The starting design is a helical minibinder of 94 residues, and its target is a lysine-specific metallo-endopeptidase domain-containing protein from Pyricularia oryzae.

Target sequence: MADAAYWAVEKQSNLRFRYFKTHTEGNINALQQAFHKIEKACDLGSDNIVFRCDPPNHHCDKAAGYVPLYPADESNNQVFLCPSFFNKYHYHDVDRGRILVHETSHIPYIRHTEDYNTYGLLASLALSKELSLYHADTFGWFALAAYNKDY

Starting design: MTPELRALLSDARDHLERAVAIDDDDDDDDDVREAQRHGVRALFLVARVLEADPDNEDLKAAFDRFDGSLFESLSEIKRARAAFLREVRRALRR

Computed backbone of the complex, before any changes:
């Protein structure tokens, strides 16, 4: 999914513009780097990100996954996956991919995205350029759109 | 509504009808995946319609419910998808 997004940022300018509102080469390069880092983070050969299933608190009561707020620097490398993430009655492989892109984008060395209390496809599409470039759910929905070839 | 928007809605309806038909048969992993692929494609198609015509409040409410159901149970996904199909069909009849 993240590899489809990596290519779509460059090759599918209309799709990129719908989600990120930009044609600027600097922004294109930054988005490509972020999706490349997400792809590497989700690869079994990657040692930079730790996926955990044992969160230290009750974050899983309300979420499929989360990234700790701290440390707020490049040493933050953990993504917690909650039991609901693995339940086929809640999610399937396509939704899991979108959630993984969303959550890994929060990691500071990857993109340090925010939620902005904004979730969902239509709400993400309505965000400004400045917010969308750092919006975790926009990253997830864009990657899914690229994977589904919504162009 | 323009012919372009009607074509998008018609394509979304076809995807949603396929997904609902799958939901009625069984719940194995491949069927759940296929139904959701159809539902997600319909979601993307209707998003283009709602960007162009934001005044369709009933369709937007059903869209938002289905979009939100992706964080809920499979039972809610199925119910929201069925409601979404009903509102897409209604919009096409206008």
């Amino acid at each position: 999914m993240a590899d489809a997004a990596y290519w779509a940022v460059e090759k599918q300018s209309n799709l990129r513009f719908r989600y990120f509102k930009t044609h600027t080469e600097g922004n294109i390069n930054a988005l490509q780097q972020a999706f490349h880092k997400i792809e590497k983070a989700c690869d079994l050969g990657s040692d930079n990100i730790v996926f955990r299933c044992d969160p230290p608190n009750h974050h899983c009561d309300k979420a499929a996954g989360y990234v700790p707020l701290y440390p707020a620097d490049e040493s933050n490398n953990q993504v917690f996956l909650c039991p609901s993430f693995f339940n086929k009655y809640h999610y399937h492989d396509v939704d899991r991919g979108r959630i993984l892109v969303h959550e890994t984008s929060h990691i500071p060395y990857i993109r340090h995205t925010e939620d902005y209390n904004t979730y969902g496809l239509l709400a993400s599409l309505a965000l400004s350029k400045e917010l969308s470039l750092y919006h975790a759910d926009t990253f997830g929905w864009f990657a899914l759109a690229a994977y589904n070839k919504d162009y | 509504m323009t012919p372009e928007l009607r074509a998008l809605l018609s394509d979304a309806r076809d995807h949603l009808e396929r997904a609902v038909a799958i939901d009625d048969d069984d719940d194995d992993d491949d069927d759940v995946r296929e139904a959701q692929r159809h539902g997600v494609r319909a979601l993307f198609l209707v998003a283009r319609v709602l960007e162009a015509d934001p005044d369709n409040e009933d369709l937007k409410a059903a869209f938002d419910r289905f979009d939100g159901s992706l964080f809920e149970s499979l039972s809610e996904i199925k119910r929201a998808r069925a409601a979404f199909l009903r509102e897409v069909r209604r919009a096409l009849r206008r």

All structures and outcomes here come from computational prediction, and real binding may differ.

The binder lays its second helix along the target. Near one end, Asp29, Arg33 and Gln36 meet target Lys88, Asp93 and His92, respectively. Further along, Leu43, Phe44, Ala47 and Leu50 cover a hydrophobic patch that includes target Leu121, Leu122 and Trp141. The third helix joins them there, while Phe71 and Leu74 reach target Tyr91 and Tyr89. Throughout, target residues are labelled as such, and all others belong to the binder.

## Candidate 1: V32F/R33H/A47I/E72S

Val32 grazes target Lys88, Arg33 forms a salt bridge with target Asp93, Ala47 rests on target Leu121, and Glu72 brushes target Tyr89 and His90. Taken together, these mutations are predicted to leave binding far weaker than in the starting design. No reliable pose emerges. Isoleucine could crowd the space that alanine fills, but any of the four changes may be responsible.

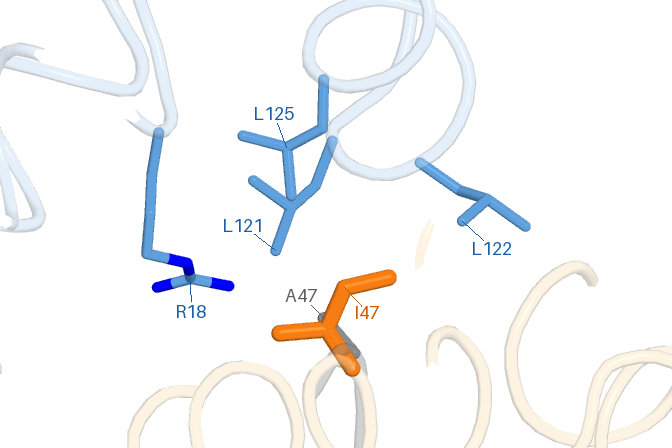
A47I near target Leu121, Leu122 and Leu125, with the old side chain gray, the new one orange and target residues blue. Here and below, any dashes link polar atoms that lie close in one sampled model; the text counts only contacts that most of the models share.

## Candidate 2: F44L

Phe44, in the second helix, touches target Leu121, Trp141, Leu144, Ala145 and Asp150. The model predicts improved binding for F44L, and it becomes the running best.

Leu44 sits against target Ala145, Asn148 and Asp150. Arg48 now leans on target Arg18, while Leu43 leaves target Leu121. A smaller, still hydrophobic side chain probably lets the helix settle more comfortably, even though it gives up some of the ring's contacts.

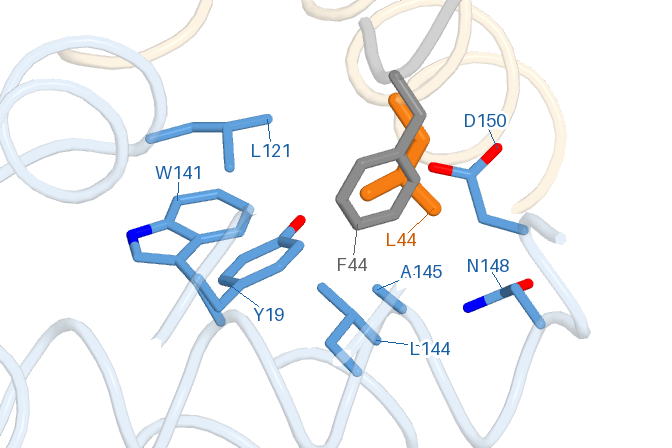
F44L among target Leu121, Trp141, Leu144, Ala145, Asn148 and Asp150.

## Candidate 3: D27Y/R33A/L44K/F71N

Asp27 lies in a loop with no lasting target contact. In the running best, Arg33 rests on target His92, Leu44 lies by target Ala145, and Phe71 touches target His90 while making a backbone hydrogen bond to target Tyr89. This variant is predicted to bind far worse, and has no dependable pose. Making two hydrophobic interface residues polar is a plausible cause, though neither change is isolated.

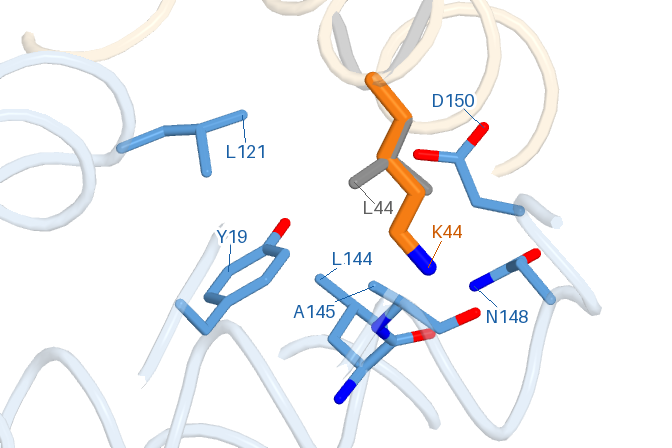
L44K laid onto the earlier design's pose, near target Ala145, Asn148 and Asp150.

## Candidate 4: L44T/K60F/D67Y/E72W

Leu44 again lies by target Ala145. In the third helix, Lys60 touches target Leu122, and Asp67 touches target Trp141 and hydrogen-bonds to the backbone of target Leu121. Glu72 makes a backbone hydrogen bond to target Tyr89. The variant is expected to bind much less tightly than the running best. The model cannot place it with confidence, perhaps because three new aromatic rings need more room than the interface offers.

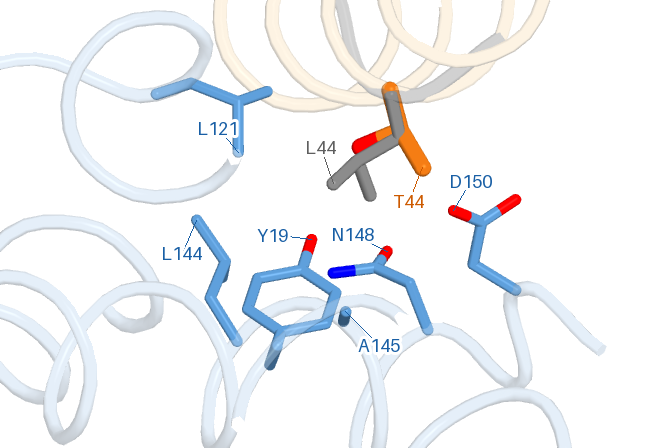
L44T laid onto the earlier design's pose, beside target Leu144, Ala145 and Asn148.

## Candidate 5: F63R/L70K

Phe63 covers target Leu121 and Leu122 from the third helix, and Leu70, in the following loop, makes a backbone hydrogen bond to target His90. The prediction for this pair is severely impaired binding, with no settled pose. Both mutations put a positive charge in place of a hydrophobic group, which would probably be costly against the two target leucines.

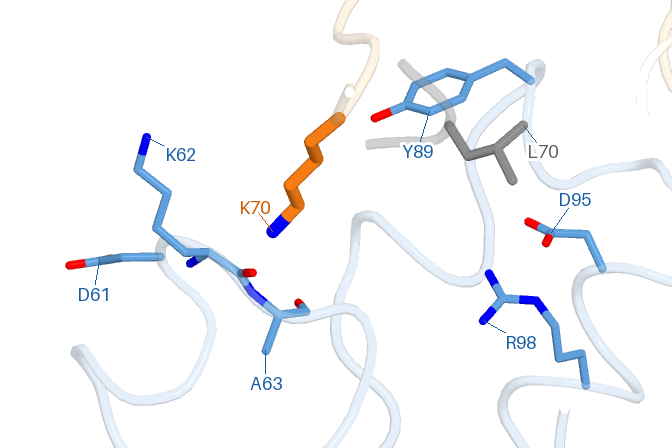
L70K laid onto the earlier design's pose, near target Tyr89, Asp95 and Arg98.

## Candidate 6: R33I/E72F

Arg33 lies against target His92, and Glu72 has its backbone hydrogen bond to target Tyr89. Here binding is expected to stay about the same, so neither mutation is kept.

Ile33 still touches target His92, while Phe72 only skims target His90. Val32 gains contact with target Tyr89, and Arg41 loses its packing on target Asn148. Apparently neither original charge is essential.

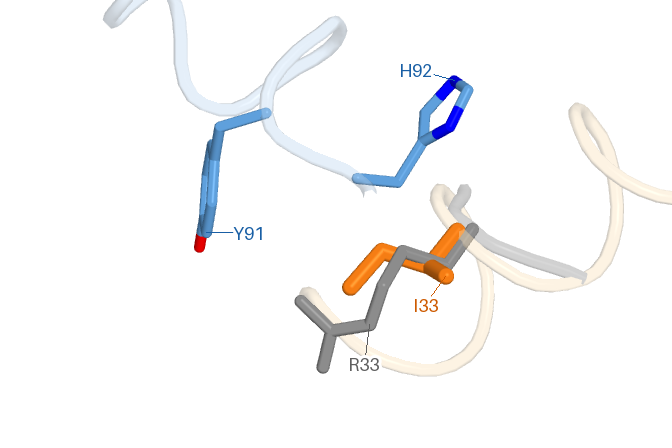
R33I beside target Tyr91 and His92.

## Candidate 7: R48H/L50Y/E51M/F71L

Arg48 forms a salt bridge with target Asp150 and lies against target Arg18, despite their like charges. Leu50 touches target Leu122, Glu51 pairs with target Arg18 and touches target Leu125, and Phe71 meets target Tyr89 and His90. Together, these mutations are predicted to weaken binding greatly. No trustworthy pose is found, and removing the binder's side of both salt bridges is only one possible explanation.

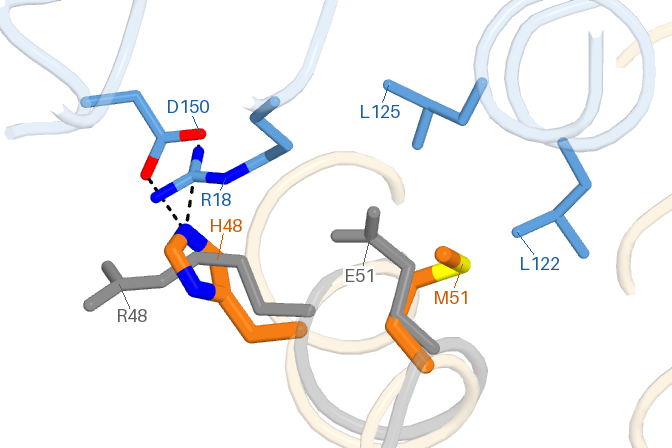
R48H and E51M near target Arg18, Leu122, Leu125 and Asp150.

## Candidate 8: L44W

Leu44 occupies the space by target Ala145, Asn148 and Asp150. Modelled binding for L44W is greatly impaired, and there is no reliable pose. This single mutation suggests a size limit: leucine is favored, phenylalanine is accommodated, and tryptophan is probably too bulky for the helices to meet.

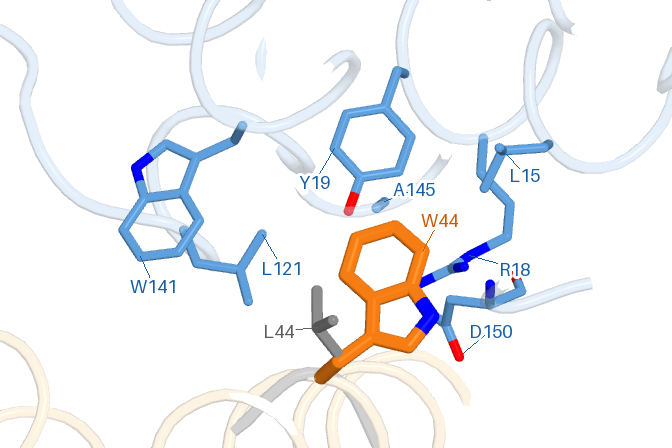
L44W laid onto the earlier design's pose, among target Tyr19, Trp141, Ala145 and Asp150.

## Candidate 9: R41Y/F71W

Arg41 lies along target Asn148 and hydrogen-bonds to its backbone, while Phe71 meets target Tyr89 and His90. This pair is expected to bind far worse, and its placement is uncertain. Tyrosine may be unable to reproduce arginine's hydrogen bond, or tryptophan may crowd the target loop; the two possibilities cannot be separated.

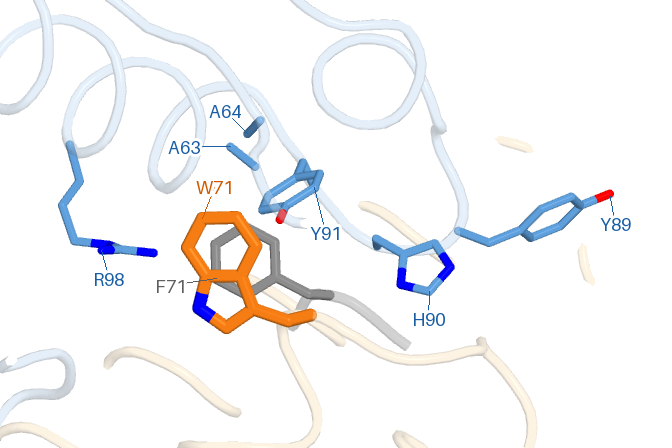
F71W near target Tyr89, His90, Tyr91 and Arg98.

## Candidate 10: R33K/Q36H

Arg33 and Gln36, a helical turn apart, both rest on target His92. The variant is predicted to bind more tightly than the running best, and takes its place.

Lys33 only grazes target His92, but His36 keeps that contact and also touches and hydrogen-bonds to target Asp95. Leu44 loses target Asp150. A histidine ring can both pack and donate a hydrogen bond, making it the likelier source of the gain, although it is not tested separately.

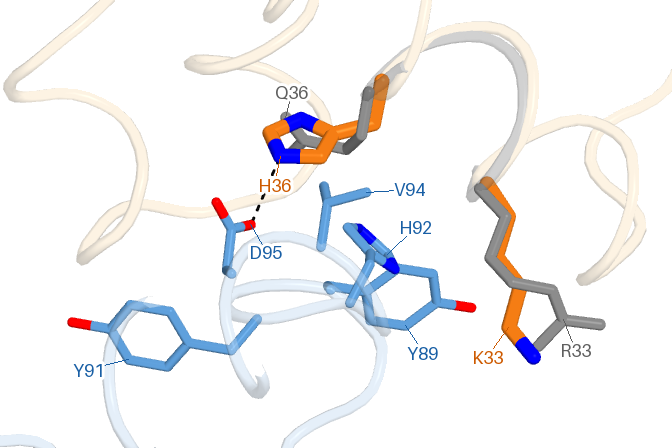
Q36H and R33K near target His92, Val94 and Asp95.

## Candidate 11: D64M

Asp64, in the third helix, only just reaches target Leu122. Computed binding for D64M is essentially unaltered, and the mutation is dropped. Met64 makes the same glancing contact, and Val32 picks up target Tyr89. The position seems too peripheral for a hydrophobic side chain to add much.

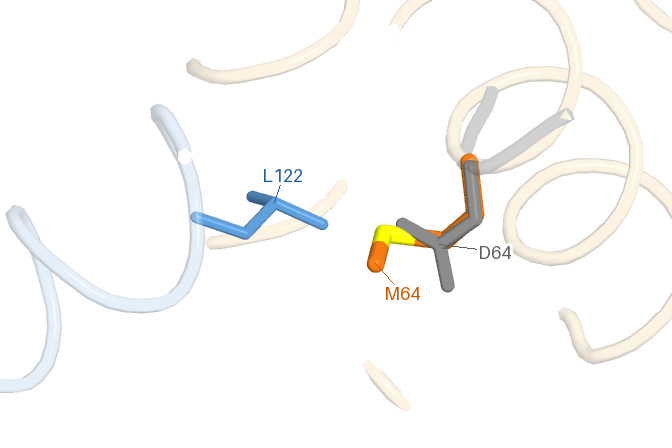
D64M beside target Leu122.

## Candidate 12: L50D/E51A/K60G/F71W

Leu50 and Lys60 both touch target Leu122, Glu51 meets target Arg18 and Leu125, and Phe71 now rests on target Tyr91. The upshot is a variant predicted to bind far worse.

Ala51 and Gly60 make no lasting contact, and Asp50 puts a charge against target Leu122. Trp71 shifts to target Tyr89, with a backbone hydrogen bond to target Lys88, and His36 stops packing on target Asp95. Stripping nonpolar cover from the target's leucines probably contributes to the loss.

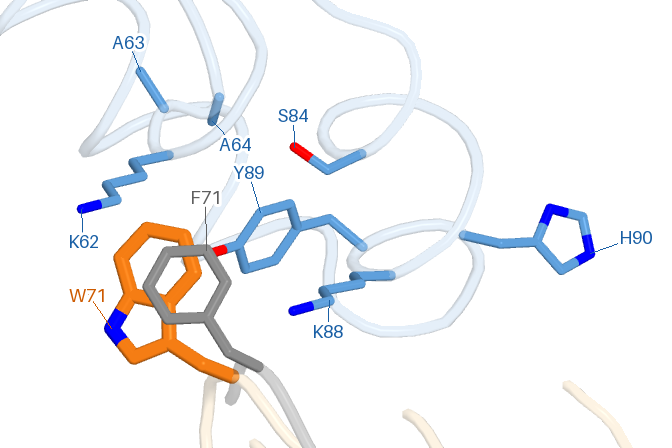
F71W near target Lys88, Tyr89 and His90.

## Candidate 13: R37N

Arg37, in the second helix, forms a salt bridge with target Asp93 in the running best. On its own, R37N is expected to loosen binding. Asn37 merely brushes target Val94, and Leu44 regains target Asp150. Asparagine is short and neutral, so the missing salt bridge is the natural explanation.

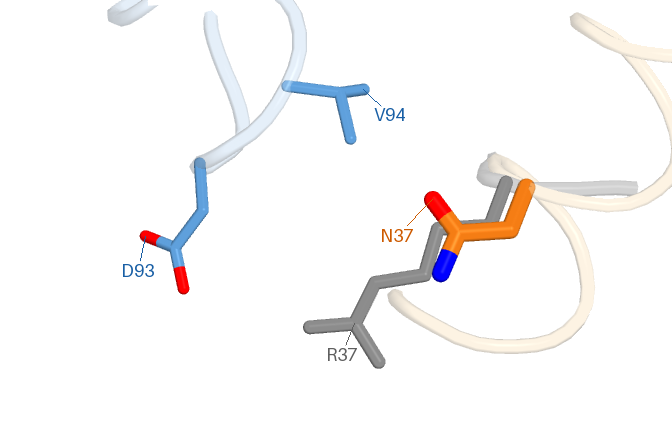
R37N near target Asp93 and Val94.

## Candidate 14: E51W

Glu51 pairs with target Arg18 and lies against target Leu125. The model predicts impaired binding for E51W.

Trp51 touches target Leu125 and Ala126 but has no salt bridge. Lys60 loses target Leu122, while Leu44 regains target Asp150. The large ring may disturb nearby packing without repaying the lost charge pair.

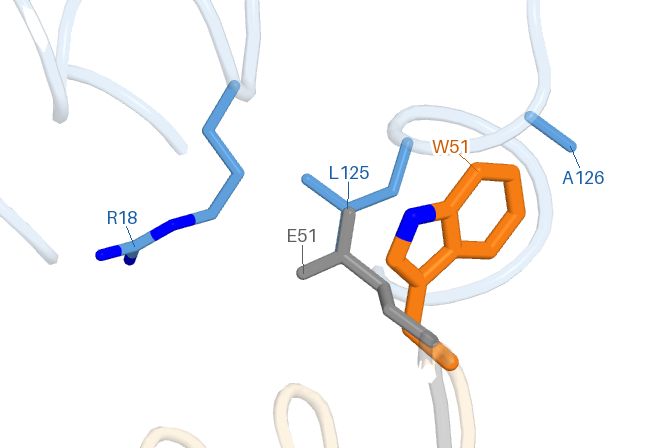
E51W near target Arg18, Leu125 and Ala126.

## Candidate 15: K33E/R48K

Lys33 grazes target His92, and Arg48 sits against target Arg18 while pairing with target Asp150. This combination is expected to bind worse.

Lys48 keeps the same partners. Glu33 touches target His92 and hydrogen-bonds to it and to the backbone of target Asp93, but brings a negative charge close to that aspartate. Arg37 loses its salt bridge and Arg41 its packing, though Leu43, Leu44 and Asp67 gain contacts. Repulsion at position 33 could contribute, but so could the lysine.

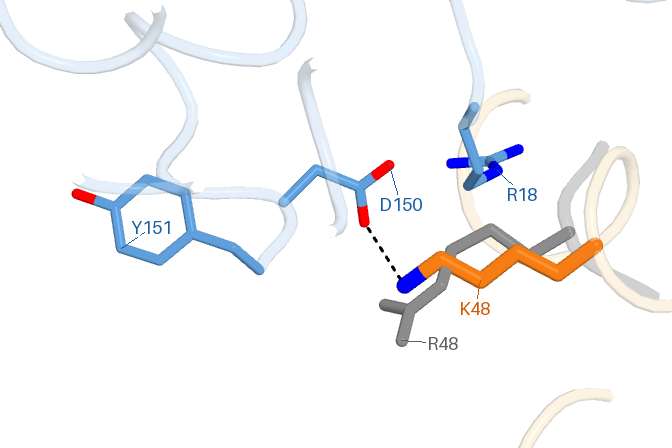
R48K near target Arg18, Asp150 and Tyr151.

## Candidate 16: K33Y/R48E/L70M/F71L

Lys33 skims target His92, Arg48 pairs with target Asp150, Leu70 lightly touches target His90, Asp95 and Arg98, and Phe71 rests on target Tyr91. As a set, these mutations make the computed binding far weaker. No convincing pose results. Glu48 would face target Asp150 with a like charge, one plausible cause among several.

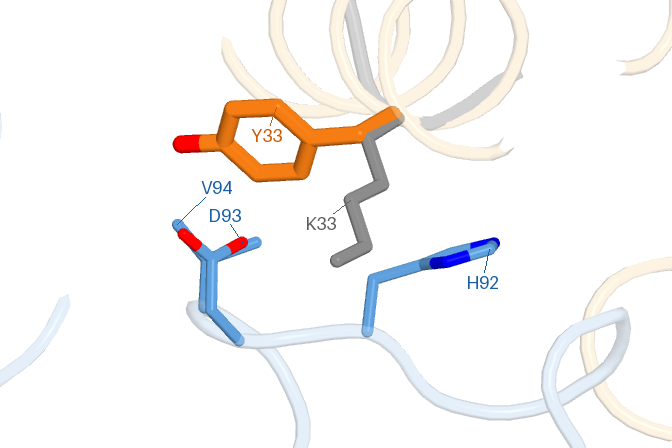
K33Y laid onto the earlier design's pose, near target His92, Asp93 and Val94.

## Candidate 17: R48K

Arg48 lies against target Arg18 and forms its salt bridge with target Asp150. The prediction for R48K alone is impaired binding.

Lys48 retains both interactions, and Leu44 regains target Asp150, so the contacts do not explain the loss. Arginine's flat group, with its spread-out charge, may tolerate a neighboring arginine better than lysine does. This mutation could also account for candidate 15's result.

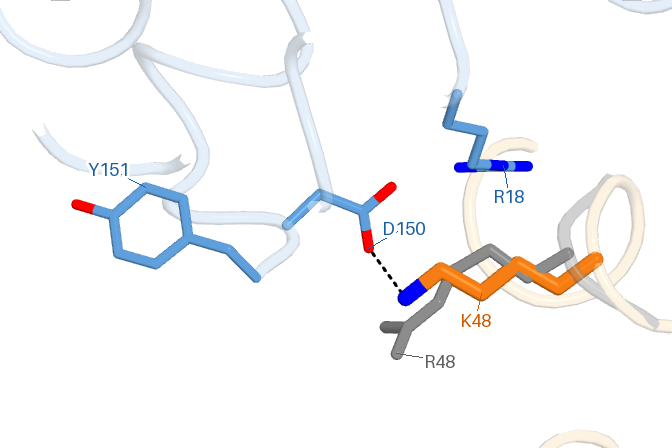
R48K beside target Arg18 and Asp150.

## Candidate 18: D29E/E51I/D55G/D64N

Asp29 pairs with target Lys88, and Glu51 meets target Arg18 and Leu125. Asp55, in a loop, has no lasting contact, and Asp64 grazes target Leu122. This variant is predicted to bind better and becomes the running best.

Ile51 keeps target Leu125, Glu29 only brushes target Lys88, and Gly55 and Asn64 add no contacts. Leu44 regains target Asp150, Asp67 hydrogen-bonds to the backbone of target Leu121, and Leu43 leaves target Trp141. Both salt bridges are gone, so they appear dispensable here. Compact isoleucine may suit target Leu125 better than tryptophan does, but no single mutation can take the credit.

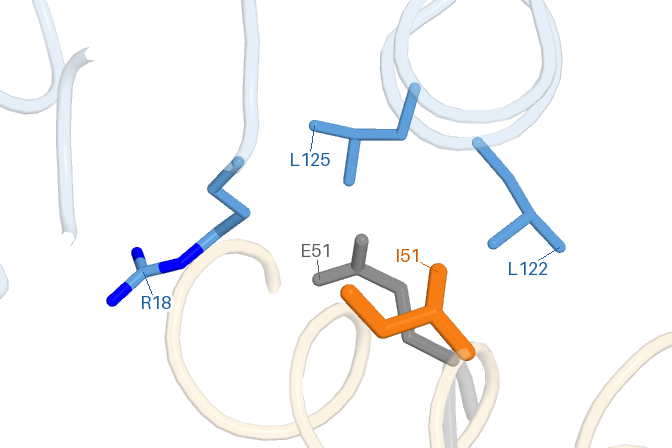
E51I near target Arg18, Leu122 and Leu125.

## What the target wants from a binder

The best design overall is candidate 18, which carries D29E/R33K/Q36H/F44L/E51I/D55G/D64N. It has a confidently modelled interface and is predicted to bind far better than the starting design.

Final design: MTPELRALLSDARDHLERAVAIDDDDDDEDDVKEAHRHGVRALLLVARVLIADPGNEDLKAAFNRFDGSLFESLSEIKRARAAFLREVRRALRR

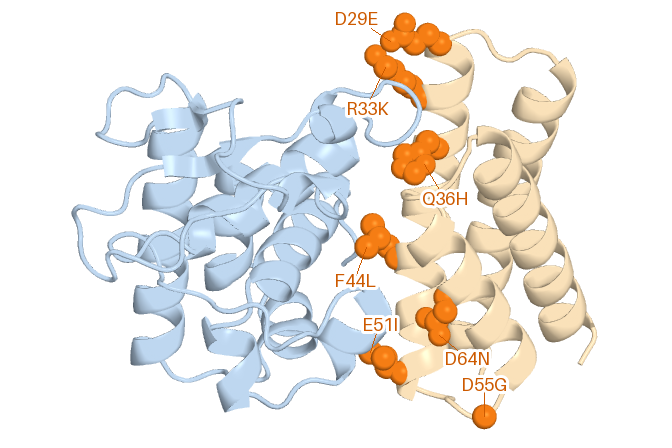
The whole final complex, with the target pale blue, the binder pale orange and side chains that differ from the start as orange spheres.

The predictions favor a medium-sized hydrophobic residue at position 44, against target Ala145. They also favor arginine at 37, for target Asp93, and at 48, between target Arg18 and Asp150. Single mutations support each of these preferences.

Other preferences rest on combined changes. Ala47, Leu50, Ile51, Phe63 and Lys60 cover target Leu121, Leu122 and Leu125, a patch that appears to want close nonpolar packing. His36 supplies a ring and a hydrogen bond at target His92 and Asp95, while Arg41 and Asp67 hydrogen-bond to target Asn148 and the backbone of target Leu121. Phe71 rests on target Tyr91, and every candidate replacing it fares far worse, always with other mutations present. Positions 33, 64 and 72 look more permissive.

The predictions argue against tryptophan at 44 or 51, asparagine at 37 and even the conservative lysine at 48. More tentatively, they disfavor swapping the hydrophobic residues over the target's leucines for charged ones, or placing acidic side chains beside target Asp93 and Asp150.